The site considered here, on ribulose phosphate epimerase from Vibrio, poses a problem of mixed chemistry. Its helices and loops expose nonpolar side chains beside acidic and basic ones, so a binder must cover greasy surface while compensating polar groups for the water they lose.

Target sequence: MNSRNWLQGNGVRRLSVGVTAADWRNITDSLAALDPKSEWLHLDVMDGQFCPKLTCGAWLIDALPKGFIIDAHVMTYSALAQAMQLAKNGAHIVTLQYEALENAVDALLALEPYRVSYQGNDFPLMRGISLCPETDLDVINALLPHIEMVQLLSLDPRSGEKMEQEAFAARLKELIQRVKDSDHSPMISVDGSMSLSLAEASVALGANIIVSGSALFKDEQLSTNLETWKKHLYR

Starting binder, a 114-residue nanobody: QVQLVETGGGLVQPGGSLRLSCTASGFIFSIAVMTWYRQAPGKQRELVAVIDPDGDKSNYTDSVRGRFTISRDNTKNMVYLQMNSLKPEDTAVYYCNVYDDRSWGQGTQVTVSS

Backbone model:
Amino acid sequence: MNSRNWLQGNGVRRLSVGVTAADWRNITDSLAALDPKSEWLHLDVMDGQFCPKLTCGAWLIDALPKGFIIDAHVMTYSALAQAMQLAKNGAHIVTLQYEALENAVDALLALEPYRVSYQGNDFPLMRGISLCPETDLDVINALLPHIEMVQLLSLDPRSGEKMEQEAFAARLKELIQRVKDSDHSPMISVDGSMSLSLAEASVALGANIIVSGSALFKDEQLSTNLETWKKHLYR
Amino acid sequence: QVQLVETGGGLVQPGGSLRLSCTASGFIFSIAVMTWYRQAPGKQRELVAVIDPDGDKSNYTDSVRGRFTISRDNTKNMVYLQMNSLKPEDTAVYYCNVYDDRSWGQGTQVTVSS
């Protein structure tokens, strides 16, 4: 049992809701349909250098509704410094983009002593690694001892290019098998322009965390879309 | 341009102590994650210690934990490595650096020998 992975549970399935897609003119109201007992908030931190989009940093956490697990994805060249600021500002999970790092193991080691508060209790910071579509899965072998979550992207944030859905599912299946064959049990997260059909396939293969943003906020109907997704993913 | 000057190395007997210093310039030191690496003859450079920008959190590779202490002084743009209970296997050239930067100083030689 990995005591560092305090969010892991038997059959845990969570939507991690991408707040970039929310209405930032009214972010509290835009997120009002979310339940902190059921959904996580997902922060995409992008610097305009590693990938073309520029988004947010640790400061955004103070503007989000309280009580949620904050699931931060760091896609920046200054990734470790950004992750440290996110952790100090209340992120519970920081996931580093592998391709932005000089040395992923060293970065994960640097994050190891960080701790976070949730519901009045003190826990280790949960550390993740995210992999772009073209990155060889062999890279996880050295990372597995140091992570509580591995994320697989179906879309490369640098180019915007998407994997074919069958190719993504095959890659996800291979990742899950490698994790099962190891001595480690990180949570499996999937992201990258997720459709409901791909999310269902991912859960059936064994994914734990489904990141979704624009699809959930579509037509300004978060409540309706969320109900549909939960019905299909949480059974 | 990043400049790093390591000092404080030398020859010491097993069980002895040394304090390494690093003077850093050419970047904003107070927001940088600072590291010590070492490279033994014929081996790859390996992480020894890391310290966050505020000096609040630090971590170490397992082989030095409890014996080495990294610290920083943001008013002087300096990073330190206090090395206690030195062992022959600590013999290496020691380098400080900004995390994720590819500019290296000359390093400072530490030799632990009877």

Numbering is sequential along each chain and follows no antibody scheme. Every structure and outcome below is a computed view of the interface, and none is a laboratory measurement. Each candidate is made from the best design so far, called the template, and compared with it.

The first candidate carries Asp100→Asn in the binder's CDR3 loop. Asp100 hydrogen-bonds to the backbone of target Glu102, close to that residue's negative charge. The mutation leaves the binder's predicted hold on the target tighter. Asn100 rests against Glu102 and hydrogen-bonds to the backbone of target Tyr77, Ala100 and Glu102. The amide probably helps both by removing repulsion and by supplying a hydrogen-bond donor, which aspartate lacks. Asn100 joins the template.

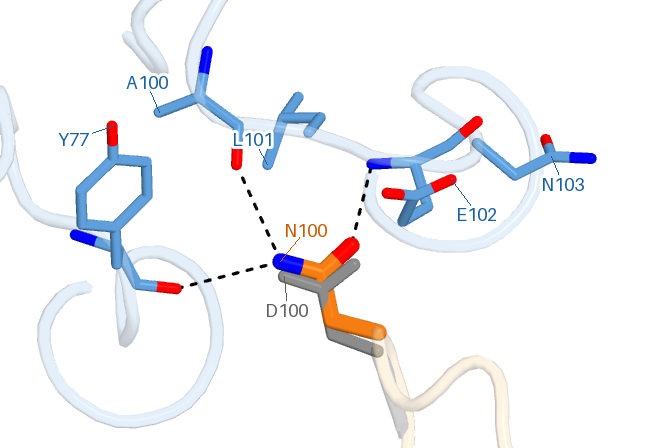
Binder Asp100→Asn near target Tyr77, Ala100 and Glu102, with the old side chain gray, the new one orange and target residues blue. The close-ups each come from a single predicted structure, whose polar contacts are dashed; only those that persist from model to model count as bonds in the text.

Binder Tyr99, also in CDR3, lies against target Leu80 and Ala107 and hydrogen-bonds to the backbone of Asn103. Binding is modelled for Tyr99→Arg, and the result is a large loss relative to the template. The candidate cannot be placed reliably, so its contacts are unknown. A flexible, charged side chain is plausibly a poor substitute for a ring on this nonpolar patch.

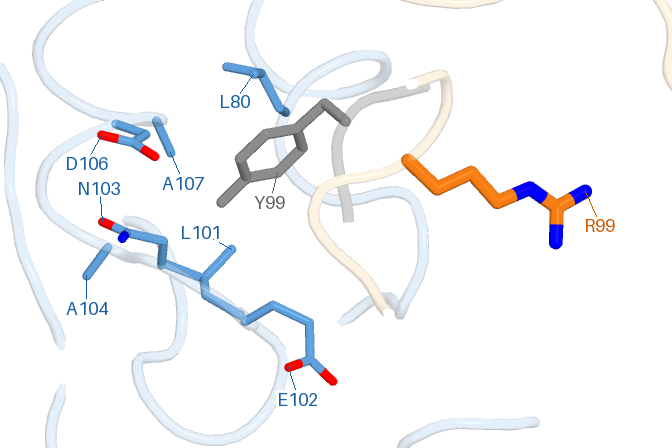
Binder Tyr99→Arg, laid onto the template's pose, near target Leu80, Asn103 and Ala107.

Asp101→Asn changes a CDR3 residue with no persistent target contact. The mutation strengthens predicted binding and is carried forward. Asn101 makes no lasting contact either, although binder Asp52 recovers the packing against target Tyr114 seen in the starting design. Less negative charge near an acidic stretch of the target may help, but the local contacts do not explain the gain.

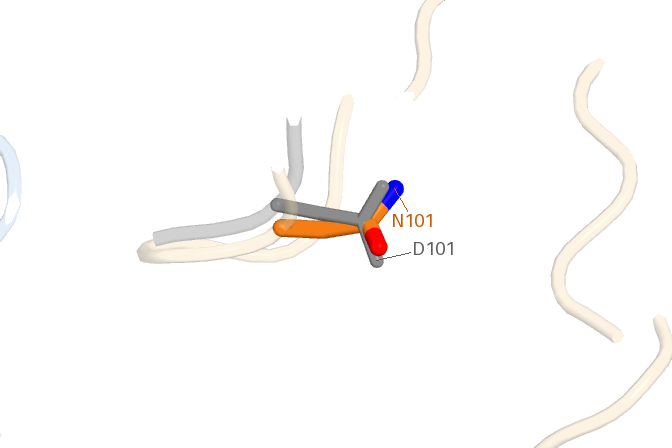
Binder Asp101→Asn, with no target residue near enough to draw.

In CDR2, binder Lys57 leans on target Pro113 and Tyr114. The Lys57→Pro candidate is set against the template, and its computed binding is far inferior. No dependable bound arrangement emerges. Proline restricts the backbone and removes its amide hydrogen, so it may distort the loop as well as give up lysine's reach.

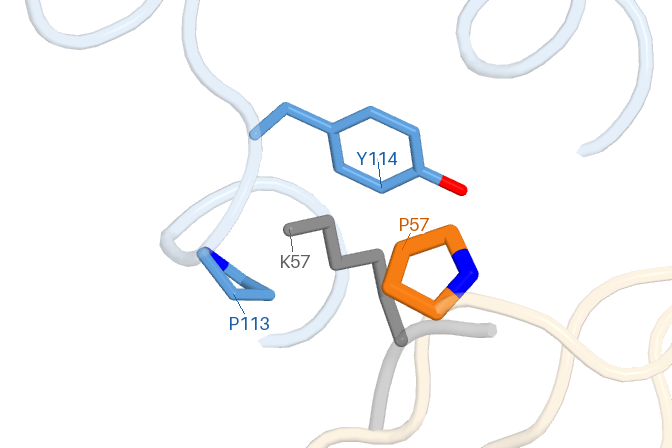
Binder Lys57→Pro beside target Pro113 and Tyr114.

Binder Asn59 hydrogen-bonds to target Glu112 and the backbone of Leu109, and touches Pro113. If Asn59→Glu is introduced, the target is expected to find the binder a much looser partner. Glu59 still touches Pro113 but loses the hydrogen bonds and puts a negative charge beside Glu112, a likely source of repulsion. Elsewhere, binder Asp56 gains a salt bridge to target Lys88, and binder Asp52 loses its packing against target Tyr114.

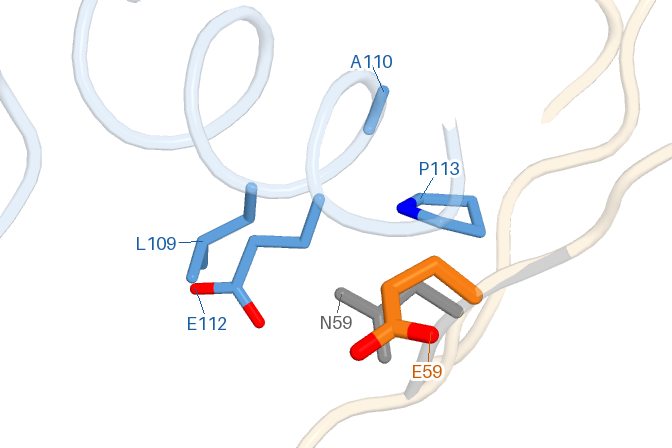
Binder Asn59→Glu near target Leu109, Glu112 and Pro113.

The next candidate pairs Lys57→Val with Asn100→Asp. Binder Lys57 contacts target Pro113 and Tyr114, while binder Asn100 bonds to the target backbone at Tyr77, Ala100 and Glu102. For this pair, predicted binding worsens. Val57 keeps lysine's partners, but Asp100 retains only the backbone bond to Glu102 and again brings like charges together. Binder Asp52 also stops packing against Tyr114. The returning aspartate could account for the loss, though valine's effect is not isolated.

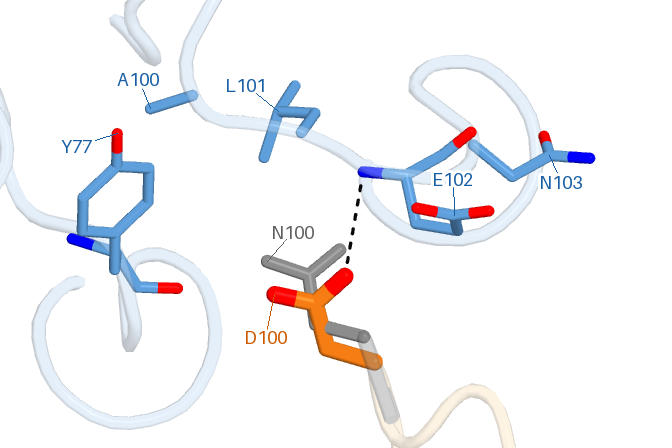
Binder Asn100→Asp near target Tyr77, Ala100 and Glu102.

Lys57→Arg and Tyr99→His alter the binder's contacts with target Pro113 and Tyr114 on one side and Leu80, Asn103 and Ala107 on the other. Together they leave the modelled hold far looser than the template's, with no trustworthy placement. Arginine preserves the charge, whereas histidine is smaller and more polar than tyrosine. That makes position 99 a reasonable suspect, but either mutation could contribute.

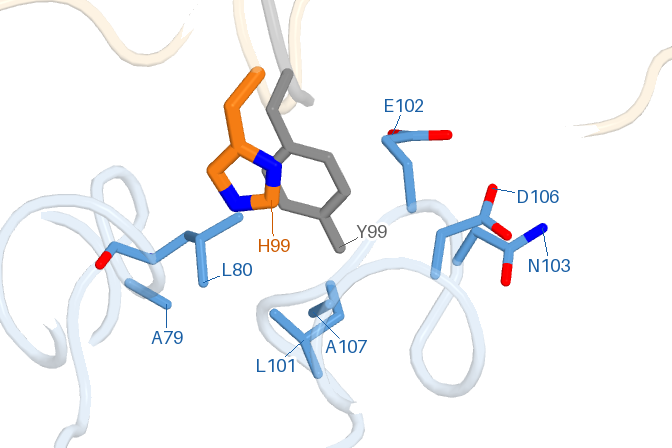
Binder Tyr99→His near target Leu80, Asn103 and Ala107.

Binder Asp52, in CDR2, sits against target Met84 and Tyr114, hydrogen-bonds to that tyrosine and forms a salt bridge with Lys88. Binding is computed for Asp52→Gly, and the result is a loss. Gly52 only grazes Met84 and Tyr114. Binder Asp56 picks up a salt bridge to Lys88, which apparently cannot replace a side chain that combines charge pairing, hydrogen bonding and packing.

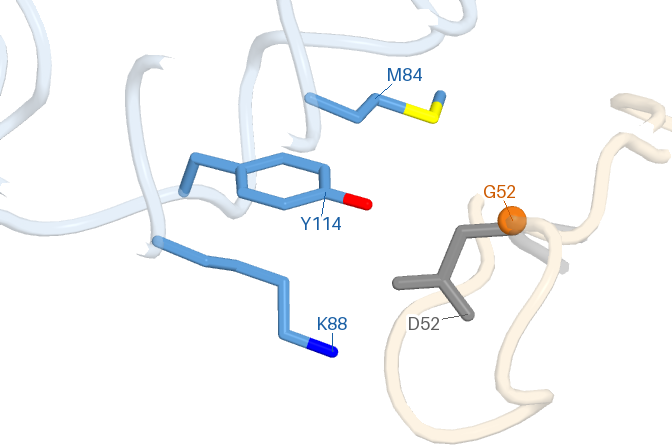
Binder Asp52→Gly near target Met84, Lys88 and Tyr114.

Lys57→Tyr and Ser58→Thr change neighbours in CDR2, where the lysine meets target Pro113 and Tyr114 and the serine just brushes Pro113. The pair weakens predicted binding. Tyr57 keeps lysine's partners and also reaches target Lys88, while Thr58 remains marginal. Binder Asp56 pairs with Lys88, but binder Asp52 loses its packing against Tyr114. The added bulk may shift the loop, though neither mutation can be singled out.

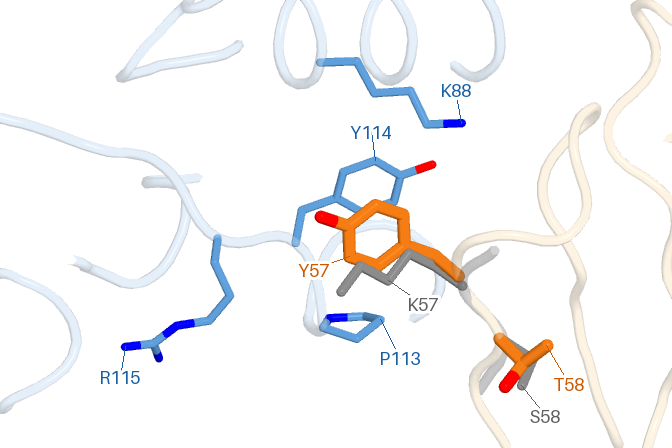
Binder Lys57→Tyr and Ser58→Thr near target Lys88, Pro113 and Tyr114.

Tyr99→Leu replaces the binder residue that spans target Leu80 and Ala107 and bonds to the Asn103 backbone. Set against the template, this candidate is far inferior in modelled binding. Leu99 keeps only the Leu80 contact. Binder Val33 also loses target Ala81, and binder Asn100 loses its bonds to target Tyr77 and Ala100. Nonpolar character alone seems insufficient: tyrosine's shape and hydrogen bonding may seat the surrounding interface.

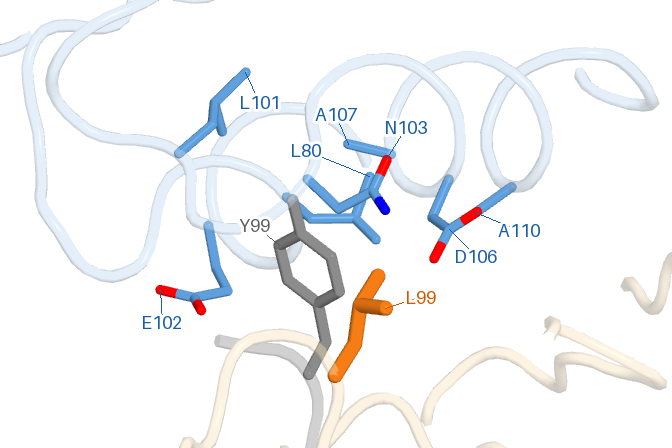
Binder Tyr99→Leu near target Leu80, Asn103 and Ala107.

Binder Asp52 engages target Met84, Lys88 and Tyr114, and binder Lys57 lies along target Pro113 and Tyr114. With Asp52→Tyr and Lys57→Phe installed, the target is predicted to find a much looser partner. The complex is too uncertain for contacts to be read. The rings may crowd CDR2, and tyrosine cannot form aspartate's salt bridge, but this candidate does not separate the mutations.

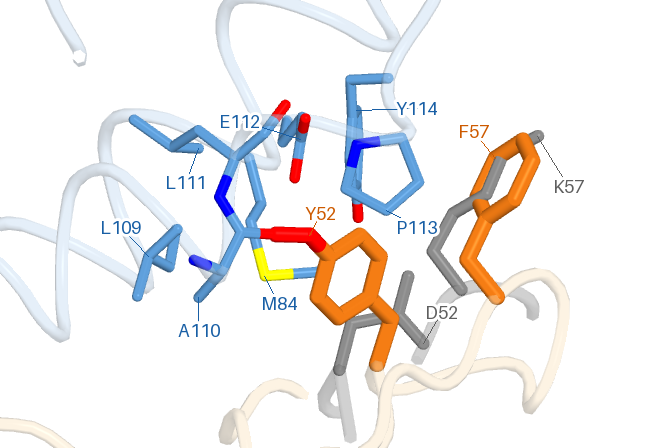
Binder Asp52→Tyr and Lys57→Phe near target Met84, Pro113 and Tyr114.

Tyr99→Gly comes with Arg102→Lys in CDR3. The tyrosine contacts target Leu80, Asn103 and Ala107, and the arginine lies against target Glu102 in a salt bridge. The computed consequence is that binding worsens sharply, and no clear binding geometry is found. Lysine keeps the positive charge, while glycine removes a whole side chain. Loss of the tyrosine would fit the other results at position 99, although the lysine's share is unknown.

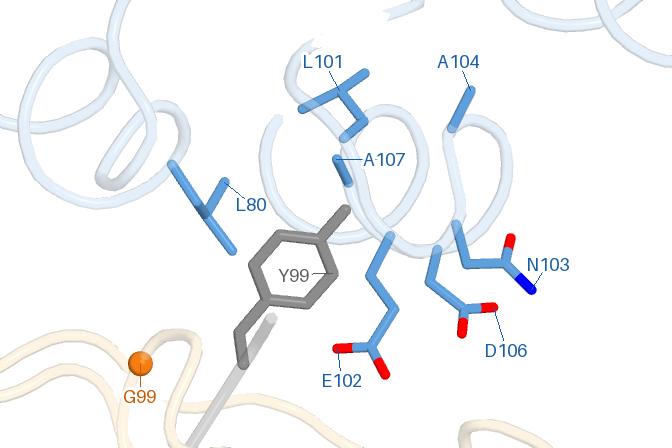
Binder Tyr99→Gly near target Leu80, Asn103 and Ala107.

Asn59→Pro and Asn100→Ala replace binder amides that hydrogen-bond, respectively, to target Leu109 and Glu112 and to target Tyr77, Ala100 and Glu102. They leave the predicted hold far looser, and the binder's position is unresolved. Neither new side chain can hydrogen-bond, so the candidate probably loses polar anchors in CDR2 and CDR3 at once.

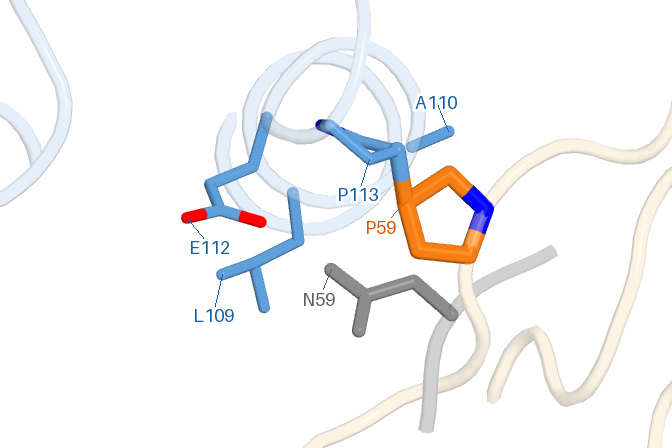
Binder Asn59→Pro near target Leu109, Glu112 and Pro113.

Asp52→Tyr now appears alone, at the binder position facing target Met84, Lys88 and Tyr114. Binding is modelled, and the result is a large loss, without a reliable arrangement of the complex. This mutation is therefore damaging even without Phe57. Since glycine here costs less, tyrosine probably adds crowding to the loss of the salt bridge.

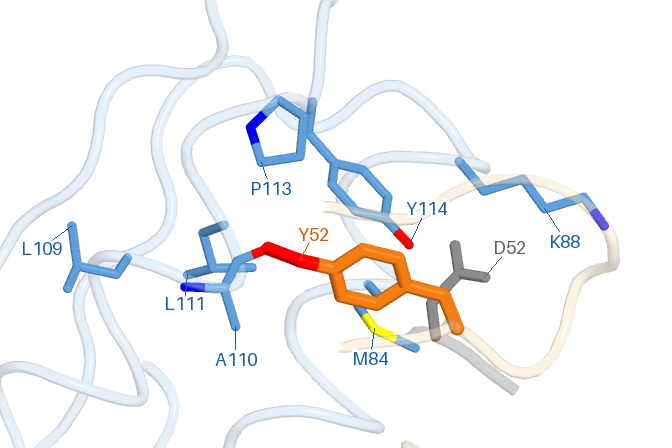
Binder Asp52→Tyr near target Met84, Lys88 and Tyr114.

Pro53→Asp changes a CDR2 residue in only glancing contact with target Met84. The mutation weakens predicted binding, even though Asp53 gains a hydrogen bond to target Gln85 and a salt bridge to Lys88. These contacts do not explain the result. Proline may hold the turn in shape, or another acid between binder Asp52 and Asp54 may strain the loop.

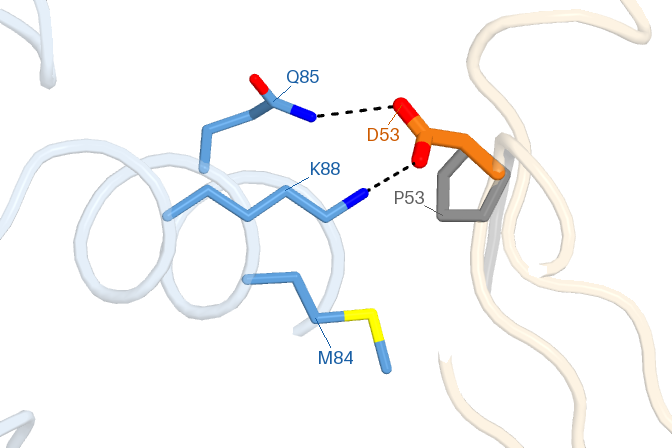
Binder Pro53→Asp near target Met84, Gln85 and Lys88.

Ile28→Thr and Ala32→Gly fall in the binder's CDR1, where neither original residue touches the target consistently. Compared with the template, the candidate is superior in predicted binding, and both mutations are kept. Thr28 and Gly32 also lack lasting contacts, so the interface offers no direct explanation. Smaller side chains might let the loop settle differently beside binder Val33, but the credit belongs to the pair.

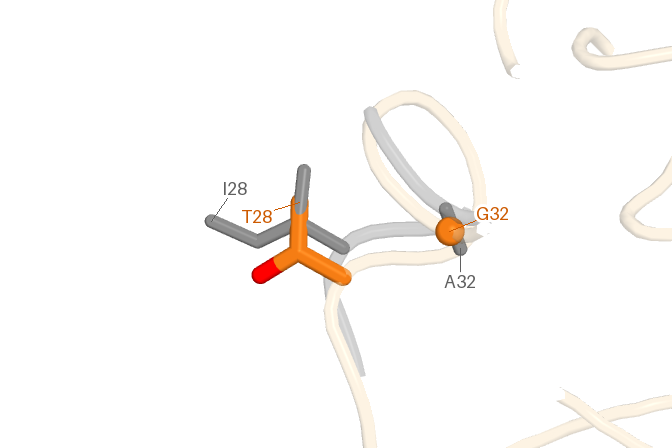
Binder Ile28→Thr and Ala32→Gly, with no target residue near enough to draw.

Binder Asn100 bonds to the backbone of target Tyr77, Ala100 and Glu102. If Asn100→Ser is introduced, the target is expected to find the binder a looser partner. Ser100 loses those bonds and scarcely reaches Glu102. Removing the negative charge thus seems to be only part of asparagine's advantage, with the amide's reach and bonding geometry also mattering.

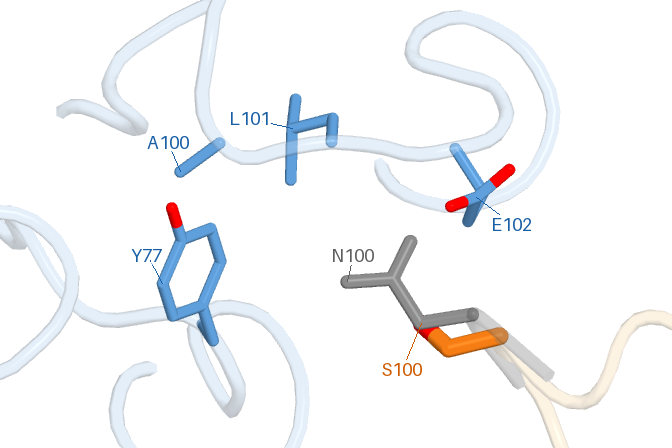
Binder Asn100→Ser near target Tyr77, Ala100 and Glu102.

The best design overall carries Ile28→Thr, Ala32→Gly, Asp100→Asn and Asp101→Asn. Its predicted binding is far better than that of the starting nanobody, and its interface is modelled with confidence.

Final sequence: QVQLVETGGGLVQPGGSLRLSCTASGFTFSIGVMTWYRQAPGKQRELVAVIDPDGDKSNYTDSVRGRFTISRDNTKNMVYLQMNSLKPEDTAVYYCNVYNNRSWGQGTQVTVSS

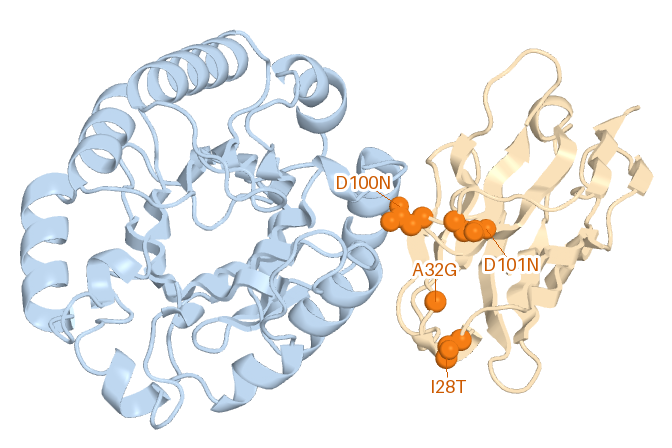
The whole final complex, with the target pale blue, the binder pale orange and side chains that differ from the start as orange spheres.

For this target, the predictions favor side chains that combine close packing with well-placed polar groups. In CDR3, that means tyrosine at 99, covering target Leu80 and Ala107 while bonding to the Asn103 backbone, and a neutral amide at 100, bonding to the target backbone at Tyr77, Ala100 and Glu102. In CDR2, they favor a compact acid at 52, facing target Lys88 and Tyr114, and asparagine at 59, facing target Leu109 and Glu112. Binder Pro53 and Lys57 are best retained, although only proline is tried alone at 57. Binder Asn101 and the Thr28 and Gly32 pair are favored without steady contacts of their own.

The rest of the modelled interface sets binder Val33 against target Leu80, Ala81 and Met84, binder Val50 against target Ala110, and framework Tyr37 and Leu47 against target Asp106. Salt bridges join binder Asp54 to target Lys88 and binder Arg102 to target Glu102. None of these binder positions is varied alone, so their preferences remain open.

The predictions disfavor acids beside target Glu102 or Glu112, a bulky ring or no side chain at binder position 52, proline at 57, and every replacement tried for binder Tyr99. An extra salt bridge to target Lys88 is no assurance of better predicted binding, and preserving the existing fit of CDR2 appears to matter more.